# Editing a minibinder against a Streptomyces DUF3846 protein

The target is a DUF3846 domain-containing protein from Streptomyces.

Target sequence: MTALRYAVITPDGNLTHHDGPLAWDTLLGPEGRARVHLPGLAVAGWVNDIGLLYPERYPRNITGSCVLATLGANIQPYAGPVVFTGWNPANTARGLLEIQSLPQPVEHLDFAHGAVLKALAGQTPRELSPSWAEQIREIAEHARTAPTPGITIRTVRLP

Starting minibinder sequence: SSAKQKLFRLYMLIPFGEVVEPDIFKELAKAAIEEMEGLVEEMEEEGESEEDIKKVKKAIEILKSAKSLEELKKLLKNKSNKDILFEVFDRIMQ

Predicted complex (target, then binder):
């Protein structure tokens, strides 16, 4: 397996950087993965494909949801670990892999993560505004409280 | 919410100007300018001060003068431009 540079935000909000194989089942769980689109960036996010349905195994990742939103993802809850890799969809036409190492420098992810952590702690990041920080807290509340799609649990409850 | 999401993206992406595609900037800037032009019309109809209206018009000119997010980031090194643009963004994001 090819070693790649990637990052992970775990549901506790911690950001870690890695250089190694993308062991998807270990990173995200065996249920498969979904790509989170980040418009205009050569970076993709990755989450468990069905993690929102299994909150005890894949708790909602409030920090990860906020970071994904700041990078342009849809504003919604995301569950379990969030993995970040490089992403170049043009590579398929060139016979190359679309998933690549995170591009250098990785400052964008670290900046976004730090800014989100400050906002969630009730602070305003130095390069941003109080209104920005308030928007992050609104996104966090939405990620925390939005209903899970689907009704599988409710259909099982029939007497 | 689509317009609000585009404004949030533009606002957040300014520090990342070197790595954001110019076409993404143009899309986000167009949405922001349209919102600001609508705000100017509302302010004029409600009789808000010419000083406040002038700030929104200046924010529009700042966005129009940049061809990329990188150029916008450079324009915002001027504190007056930064204060004006962020004040107008904050008003719209309410």
């Amino acid at each position: 397996m090819t070693a790649l540079r990637y990052a992970v935000i775990t549901p506790d909000g911690n950001l870690t950087h890695h250089d190694g194989p993308l062991a998807w089942d270990t990173l995200l769980g065996p249920e498969g993965r979904a790509r989170v689109h980040l418009p205009g960036l050569a970076v993709a996010g990755w989450v468990n494909d069905i993690g929102l349905l299994y909150p005890e195994r894949y708790p909602r990742n409030i920090t990860g949801s906020c970071v994904l939103a700041t990078l342009g993802a849809n504003i919604q809850p995301y569950a379990g670990p969030v993995v970040f890799t490089g992403w170049n969809p043009a590579n398929t036409a060139r016979g190359l892999l679309e998933i690549q190492s995170l591009p250098q420098p990785v400052e964008h992810l670290d900046f976004a993560h730090g800014a989100v952590l400050k906002a969630l702690a009730g602070q305003t990041p130095r390069e941003l505004s109080p209104s920005w920080a308030e928007q992050i807290r609104e996104i966090a509340e939405h990620a925390r409280t939005a209903p899970t799609p689907g009704i599988t649990i409710r259909t099982v409850r029939l007497p | 919410s689509s317009a609000k999401q585009k404004l949030f993206r533009l606002y957040m992406l300014i520090p990342f100007g070197e790595v954001v595609e110019p076409d993404i900037f143009k899309e986000l800037a167009k949405a922001a300018i349209e919102e600001m032009e609508g705000l100017v019309e509302e302010m004029e109809e409600e009789g808000e001060s010419e000083e406040d209206i002038k700030k929104v018009k200046k924010a529009i000119e700042i966005l129009k003068s940049a061809k990329s997010l990188e150029e916008l980031k450079k324009l915002l090194k001027n504190k007056s431009n930064k204060d004006i643009l962020f004040e107008v963004f904050d008003r719209i994001m309410q």

Every structure and binding outcome described here is a computed prediction, not a measurement.

## Candidate 1

The binder receives R9->P in helix 1, E21->R in a loop, and D90->P and M93->Q in helix 5. The starting design has no reliable placement on the target, so the old residues have no assignable contacts.

Predicted affinity is lower, and the start remains the working design. The placement is still uncertain, so contacts cannot explain this, though the prolines may disrupt their helices.

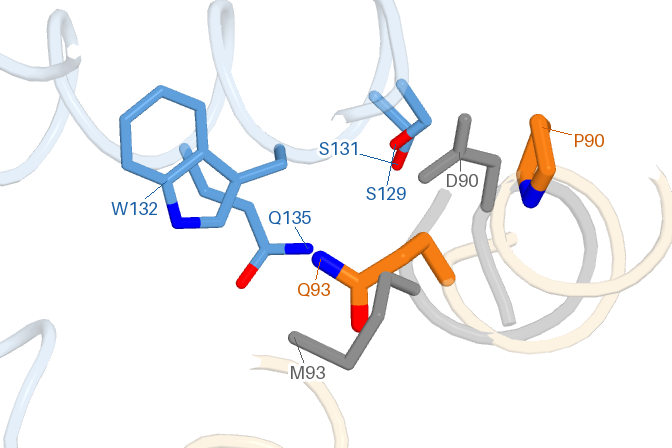
Binder edits M93->Q and D90->P near target S129, S131, W132 and Q135, with the old binder overlaid on the new pose (old side chains gray, new ones orange, target residues blue). In every panel, a dashed line is a polar contact in that particular model; the text goes by what most predictions agree on, which may be fewer bonds.

## Candidate 2

D90->S replaces an acid in binder helix 5, still without known partners, with a small hydroxyl side chain.

This is expected to reduce affinity and is dropped. Neither version docks convincingly, leaving the cause open.

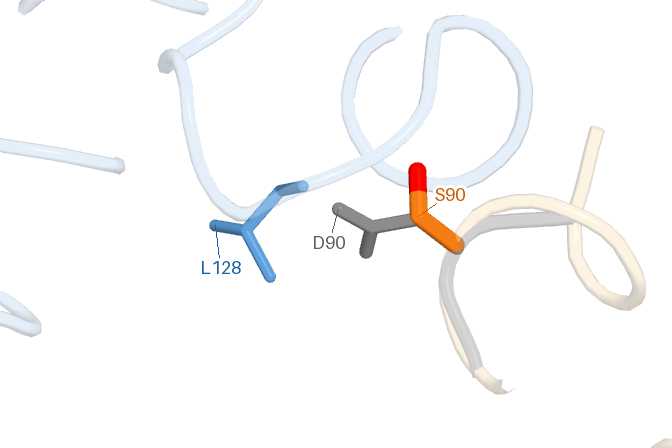
Binder edit D90->S near target L128, with the old binder overlaid on the new pose.

## Candidate 3

V19->N puts a polar amide in a binder loop, in place of a hydrophobic valine whose contacts are undefined.

The modelled interaction gets stronger, and N19 joins the working design. The binder now has a credible placement, in which N19 only grazes target G40 and L41. So little contact hardly explains the gain; asparagine may instead favor a useful loop shape.

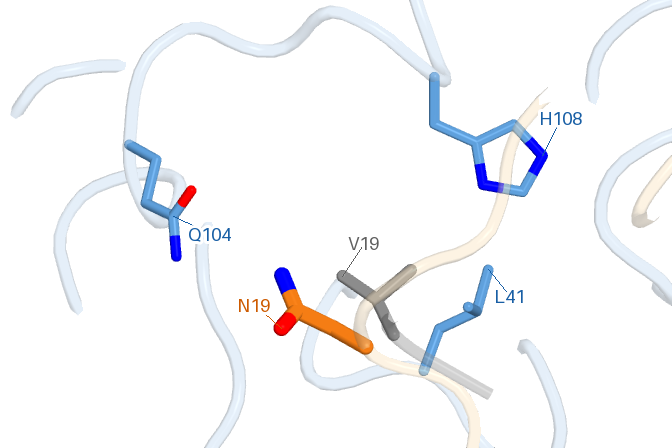
Binder edit V19->N with target L41, Q104 and H108.

## Candidate 4

This candidate combines F8->L and Y11->Q in helix 1 with the loop edits F16->Y and E21->H. Beforehand, binder F8 rests against target T70, W132, Q135, I136 and I139, and binder Y11 against target S129 and W132. Binder F16 lies on target H108 and F111, while binder E21 shares a backbone hydrogen bond with target G40.

Predicted affinity is higher, so all four edits carry forward. Q11 keeps the W132 contact and hydrogen bonds to both the side chain and backbone of target S129. Y16 adds a bond to the target H108 backbone. Elsewhere, binder F86 reaches target L128 and S129, and binder D90 bonds to the target S131 backbone. These gains plausibly outweigh L8 losing target I139 and H21 losing the G40 bond, but no single edit can take the credit.

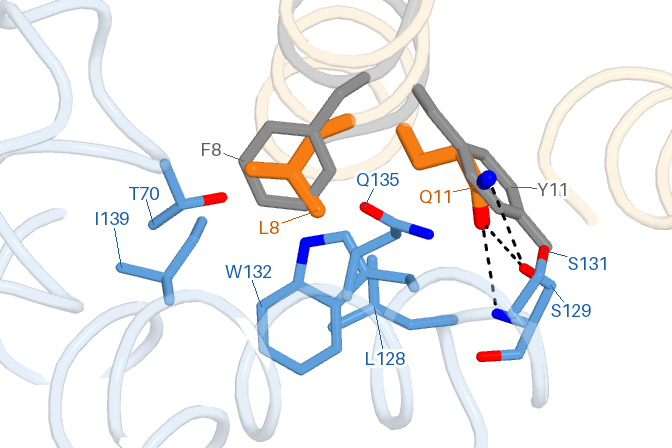
Binder edits F8->L and Y11->Q with target T70, S129, W132, Q135 and I139.

## Candidate 5

Q11->Y comes with I24->L in helix 2. Binder Q11 bonds to target S129 and leans on W132, while binder I24 touches target G40.

The modelled interaction gets much weaker, and both edits are discarded. L24 still touches G40. Y11 contacts target L128, S129 and W132, but loses the bond to the S129 backbone. Binder D90 also loses its bonds to target S131, and binder F86 leaves S129. The larger ring may unsettle the neighboring helix 5 contacts, although a cost from L24 cannot be excluded.

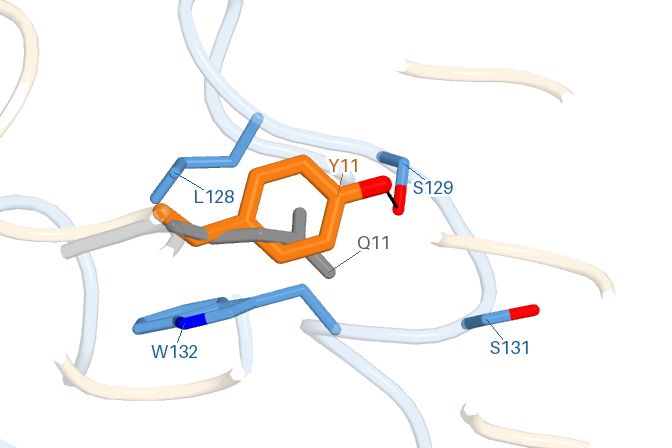
Binder edit Q11->Y with target L128, S129, S131 and W132.

## Candidate 6

The edits are K4->R, L8->A, Q11->F and Y16->E. Binder K4 brushes target Q135, and binder L8 fits against the target patch around W132 and I136. Binder Q11 and Y16 hydrogen bond to target S129 and H108, respectively.

Together they are predicted to weaken binding greatly, and none is kept. The binder no longer has a dependable placement. Likely contributors are lost hydrophobic bulk at position 8, lost hydrogen bonding at 11 and a charge replacing the ring at 16.

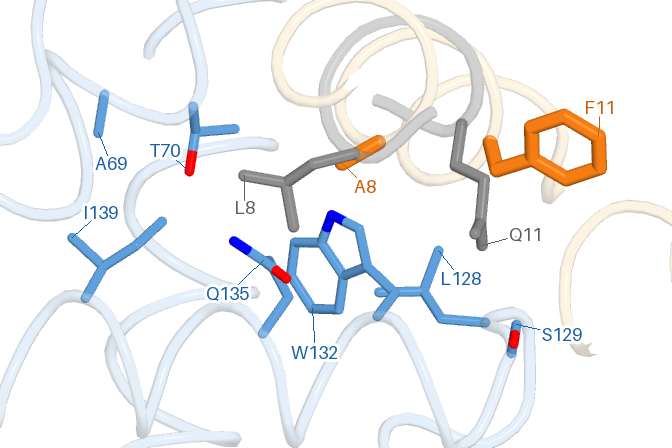
Binder edits L8->A and Q11->F with target T70, S129, W132 and Q135.

## Candidate 7

D90->R reverses a charge on binder helix 5, where the aspartate hydrogen bonds to target S129 and S131, including the S131 backbone.

Predicted affinity is far lower, so D90 stays. With arginine, the docking becomes uncertain. Target S131 lies near the start of a helix, where exposed backbone NH groups suit a short hydrogen bond acceptor. Arginine, a long, positively charged donor, probably cannot fill that role.

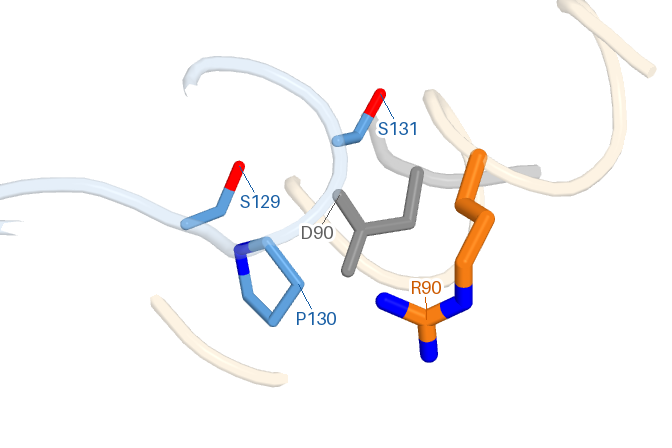
Binder edit D90->R with target S129, P130 and S131.

## Candidate 8

F86->W enlarges a ring on binder helix 5 that lies against target E127, L128 and S129.

Predicted affinity is essentially unchanged, and the working design retains F86. Tryptophan contacts L128 and S129 but not E127, suggesting that this target loop accommodates extra bulk without rewarding it.

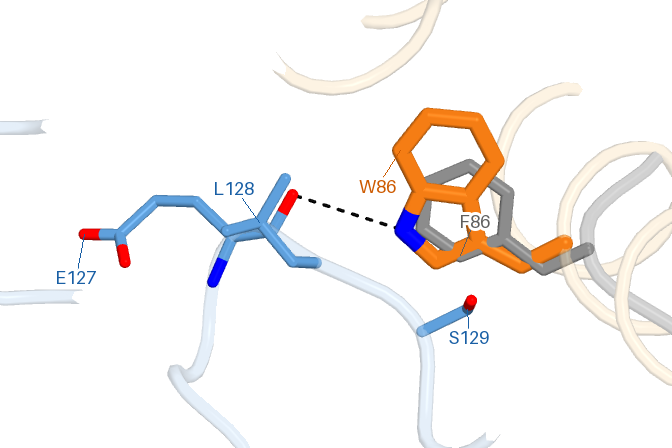
Binder edit F86->W with target E127, L128 and S129.

## Candidate 9

R9->K is paired with N19->H. Binder R9 hydrogen bonds to the backbones of target P39 and L71 and lies along L71 and G72. Binder N19 by now bonds to target H108.

The pair is expected to reduce affinity and is set aside. H19 preserves the H108 bond, but K9 only skims target G72, A73 and N74. Position 9 is therefore the likelier cause: arginine's broad guanidinium group can bridge separate backbone carbonyls, which lysine fails to do here despite its matching charge.

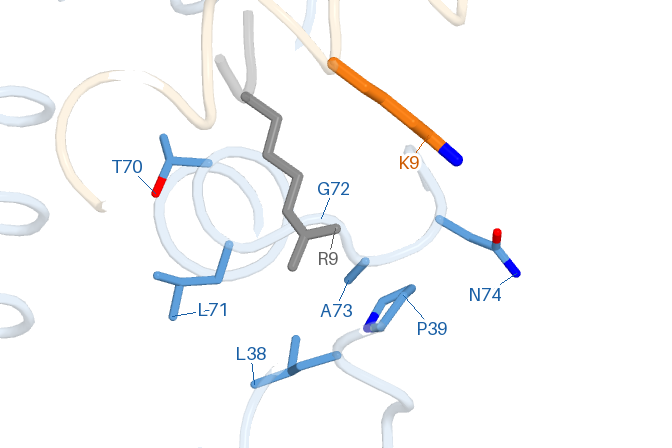
Binder edit R9->K with target P39, L71, G72, A73 and N74.

## Candidate 10

H21->D changes a binder loop residue that makes only glancing contact with target G40.

The edit is predicted to strengthen binding and enters the working design. D21 settles against G40 and restores the backbone-to-backbone hydrogen bond seen with E21. Because main-chain atoms make this bond, the side chain probably acts indirectly, with either acid positioning the loop better than histidine does.

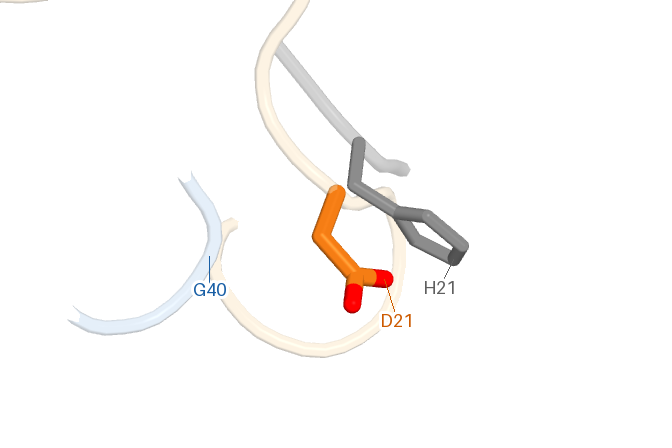
Binder edit H21->D with target G40.

## Candidate 11

Here A3->S, L8->F, Q11->Y and I24->L arrive together. Binder A3 has no lasting target contact, while binder L8 touches target W132 and I136. Binder Q11 bonds to target S129, and binder I24 meets target P39 and G40.

Predicted affinity is much lower, leaving the working design unchanged. No trustworthy placement remains to inspect. The set includes both edits from candidate 5, which casts suspicion on them and says little about S3 or F8.

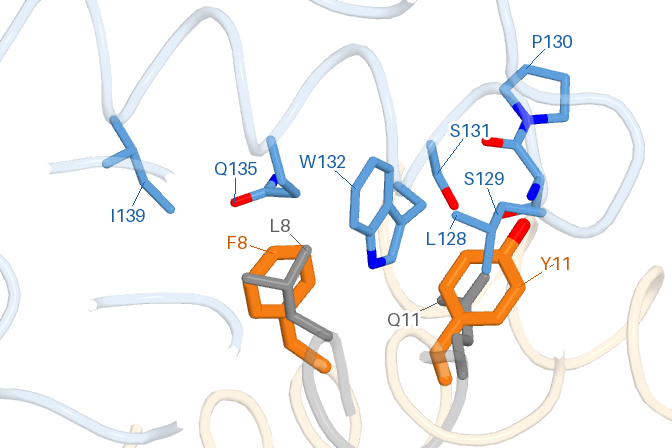
Binder edits L8->F and Q11->Y, overlaid on the earlier design's pose, with target S129, W132, Q135 and I139.

## Candidate 12

Q11->Y now accompanies E18->G. Binder Q11 engages target S129 and W132, whereas the binder's loop residue E18 has no consistent partner.

This combination is expected to reduce affinity sharply and is not adopted. The model cannot place the binder with confidence. Y11 is the edit shared with candidates 5 and 11, making it the leading suspect, although it is not tested alone.

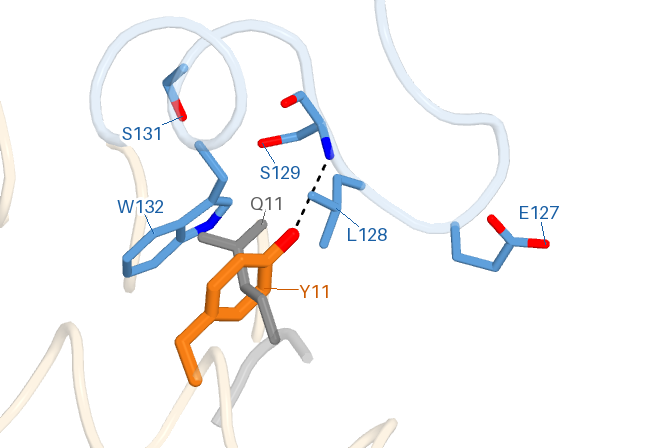
Binder edit Q11->Y with target E127, L128, S129, S131 and W132.

## Candidate 13

L8->F and E18->G are combined. Binder L8 contacts target W132 and I136, with a bond from its backbone to W132, while binder E18 makes no steady contact.

The modelled interaction gets stronger, and both edits carry forward. F8 spreads across target T70, W132, Q135, I136 and I139. G18 scarcely reaches target H108, but the backbones of binder Y16 and G17 now bond to that histidine. Y16 trades target F111 for L71, and binder Q5 loses bonds to the backbones of target A69 and A73.

The ring probably fills its patch more fully, while glycine may let the loop turn toward H108; their contributions cannot be separated. Each edit also appears in a rejected candidate containing Y11, showing how one edit can obscure the value of its companions.

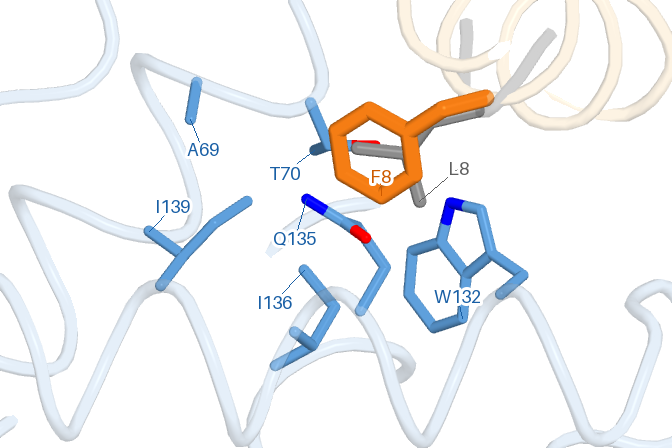
Binder edit L8->F with target T70, W132, Q135, I136 and I139.

## Candidate 14

L13->K introduces a charge into binder helix 1, where leucine only lightly touches target L41.

The edit is predicted to weaken binding severely, so L13 remains. The placement becomes unreliable, which that small contact does not explain. Leucine may support the binder's own fold, or lysine may bring a charge into nonpolar surroundings.

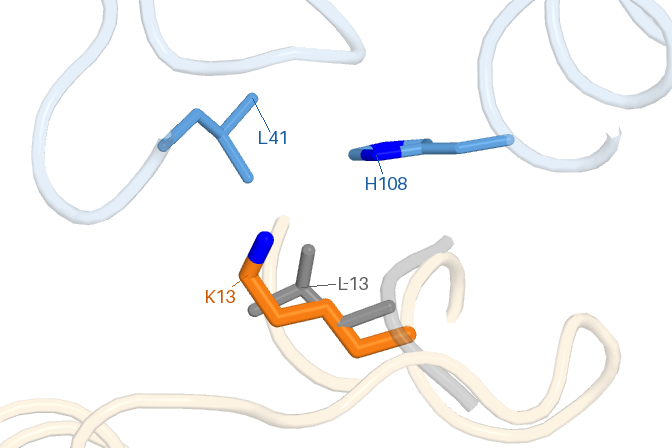
Binder edit L13->K with target L41 and H108.

## Candidate 15

This candidate carries Q5->N, R9->L, Y16->F and D90->E. Binder Q5 touches target I75, and binder R9 bridges the backbones of target P39 and L71. Binder Y16 lies against target L71 and H108, while binder D90 bonds to target S131.

Predicted affinity is far lower, and the edits are rejected. Without a reliable placement, the cause is uncertain. Leucine cannot reproduce the hydrogen bonds of R9, and glutamate may be too long for the site D90 occupies.

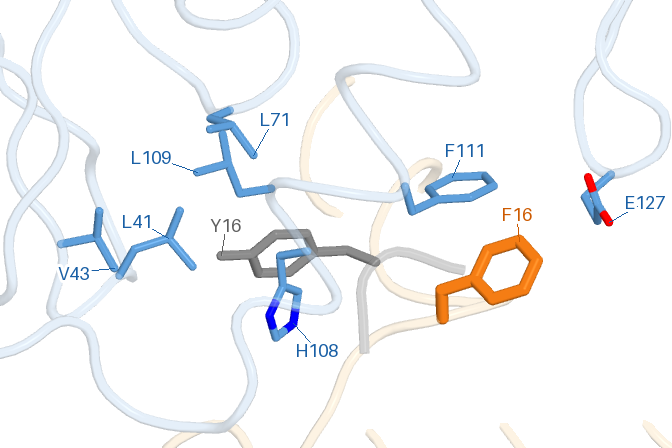
Binder edit Y16->F with target L41, L71, H108 and F111.

## The resulting design and its lessons

Candidate 13 is the best design overall, with a confidently modelled interface and predicted affinity far higher than at the start. Its net edits are Y11->Q, F16->Y, E18->G, V19->N and E21->D, with position 8 back at phenylalanine.

Final sequence: SSAKQKLFRLQMLIPYGGNVDPDIFKELAKAAIEEMEGLVEEMEEEGESEEDIKKVKKAIEILKSAKSLEELKKLLKNKSNKDILFEVFDRIMQ

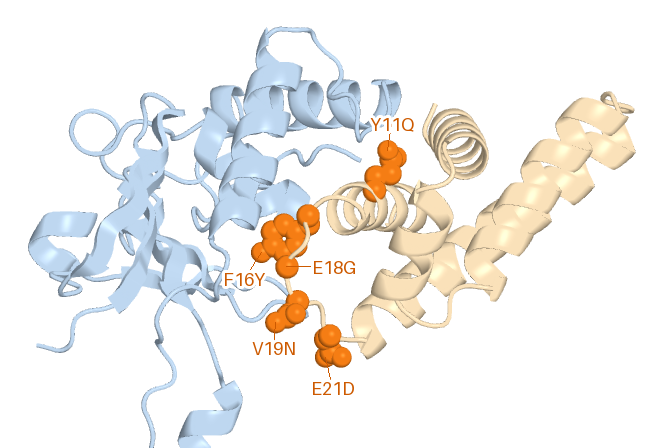
The whole final complex, with the target pale blue, the binder pale orange and side chains that differ from the start as orange spheres.

The predictions favor a hydrophobic center on binder helix 1. F8 covers the target patch around W132, I136 and I139, and binder M12 contacts target T70, F111, A112 and W132. Beside them, binder P15 and an aromatic residue at 86 meet the target loop around L128, where tryptophan offers no expected advantage over phenylalanine.

Around this center, the models prefer specific polar groups on the binder: arginine at 9 for the target P39 and L71 backbones, glutamine at 11 for target S129, and aspartate at 90 for target S131. In the binder loop they favor asparagine over valine at 19, and aspartate over histidine at 21, next to target G40. Binder Y16 and G18 appear to suit the region around target H108, though that evidence comes from combined edits.

The clearest things to avoid are positive charges at binder positions 13 and 90. Combined edits also argue against an aromatic ring at 11, replacing R9, shrinking position 8 to alanine, or placing prolines in the helices.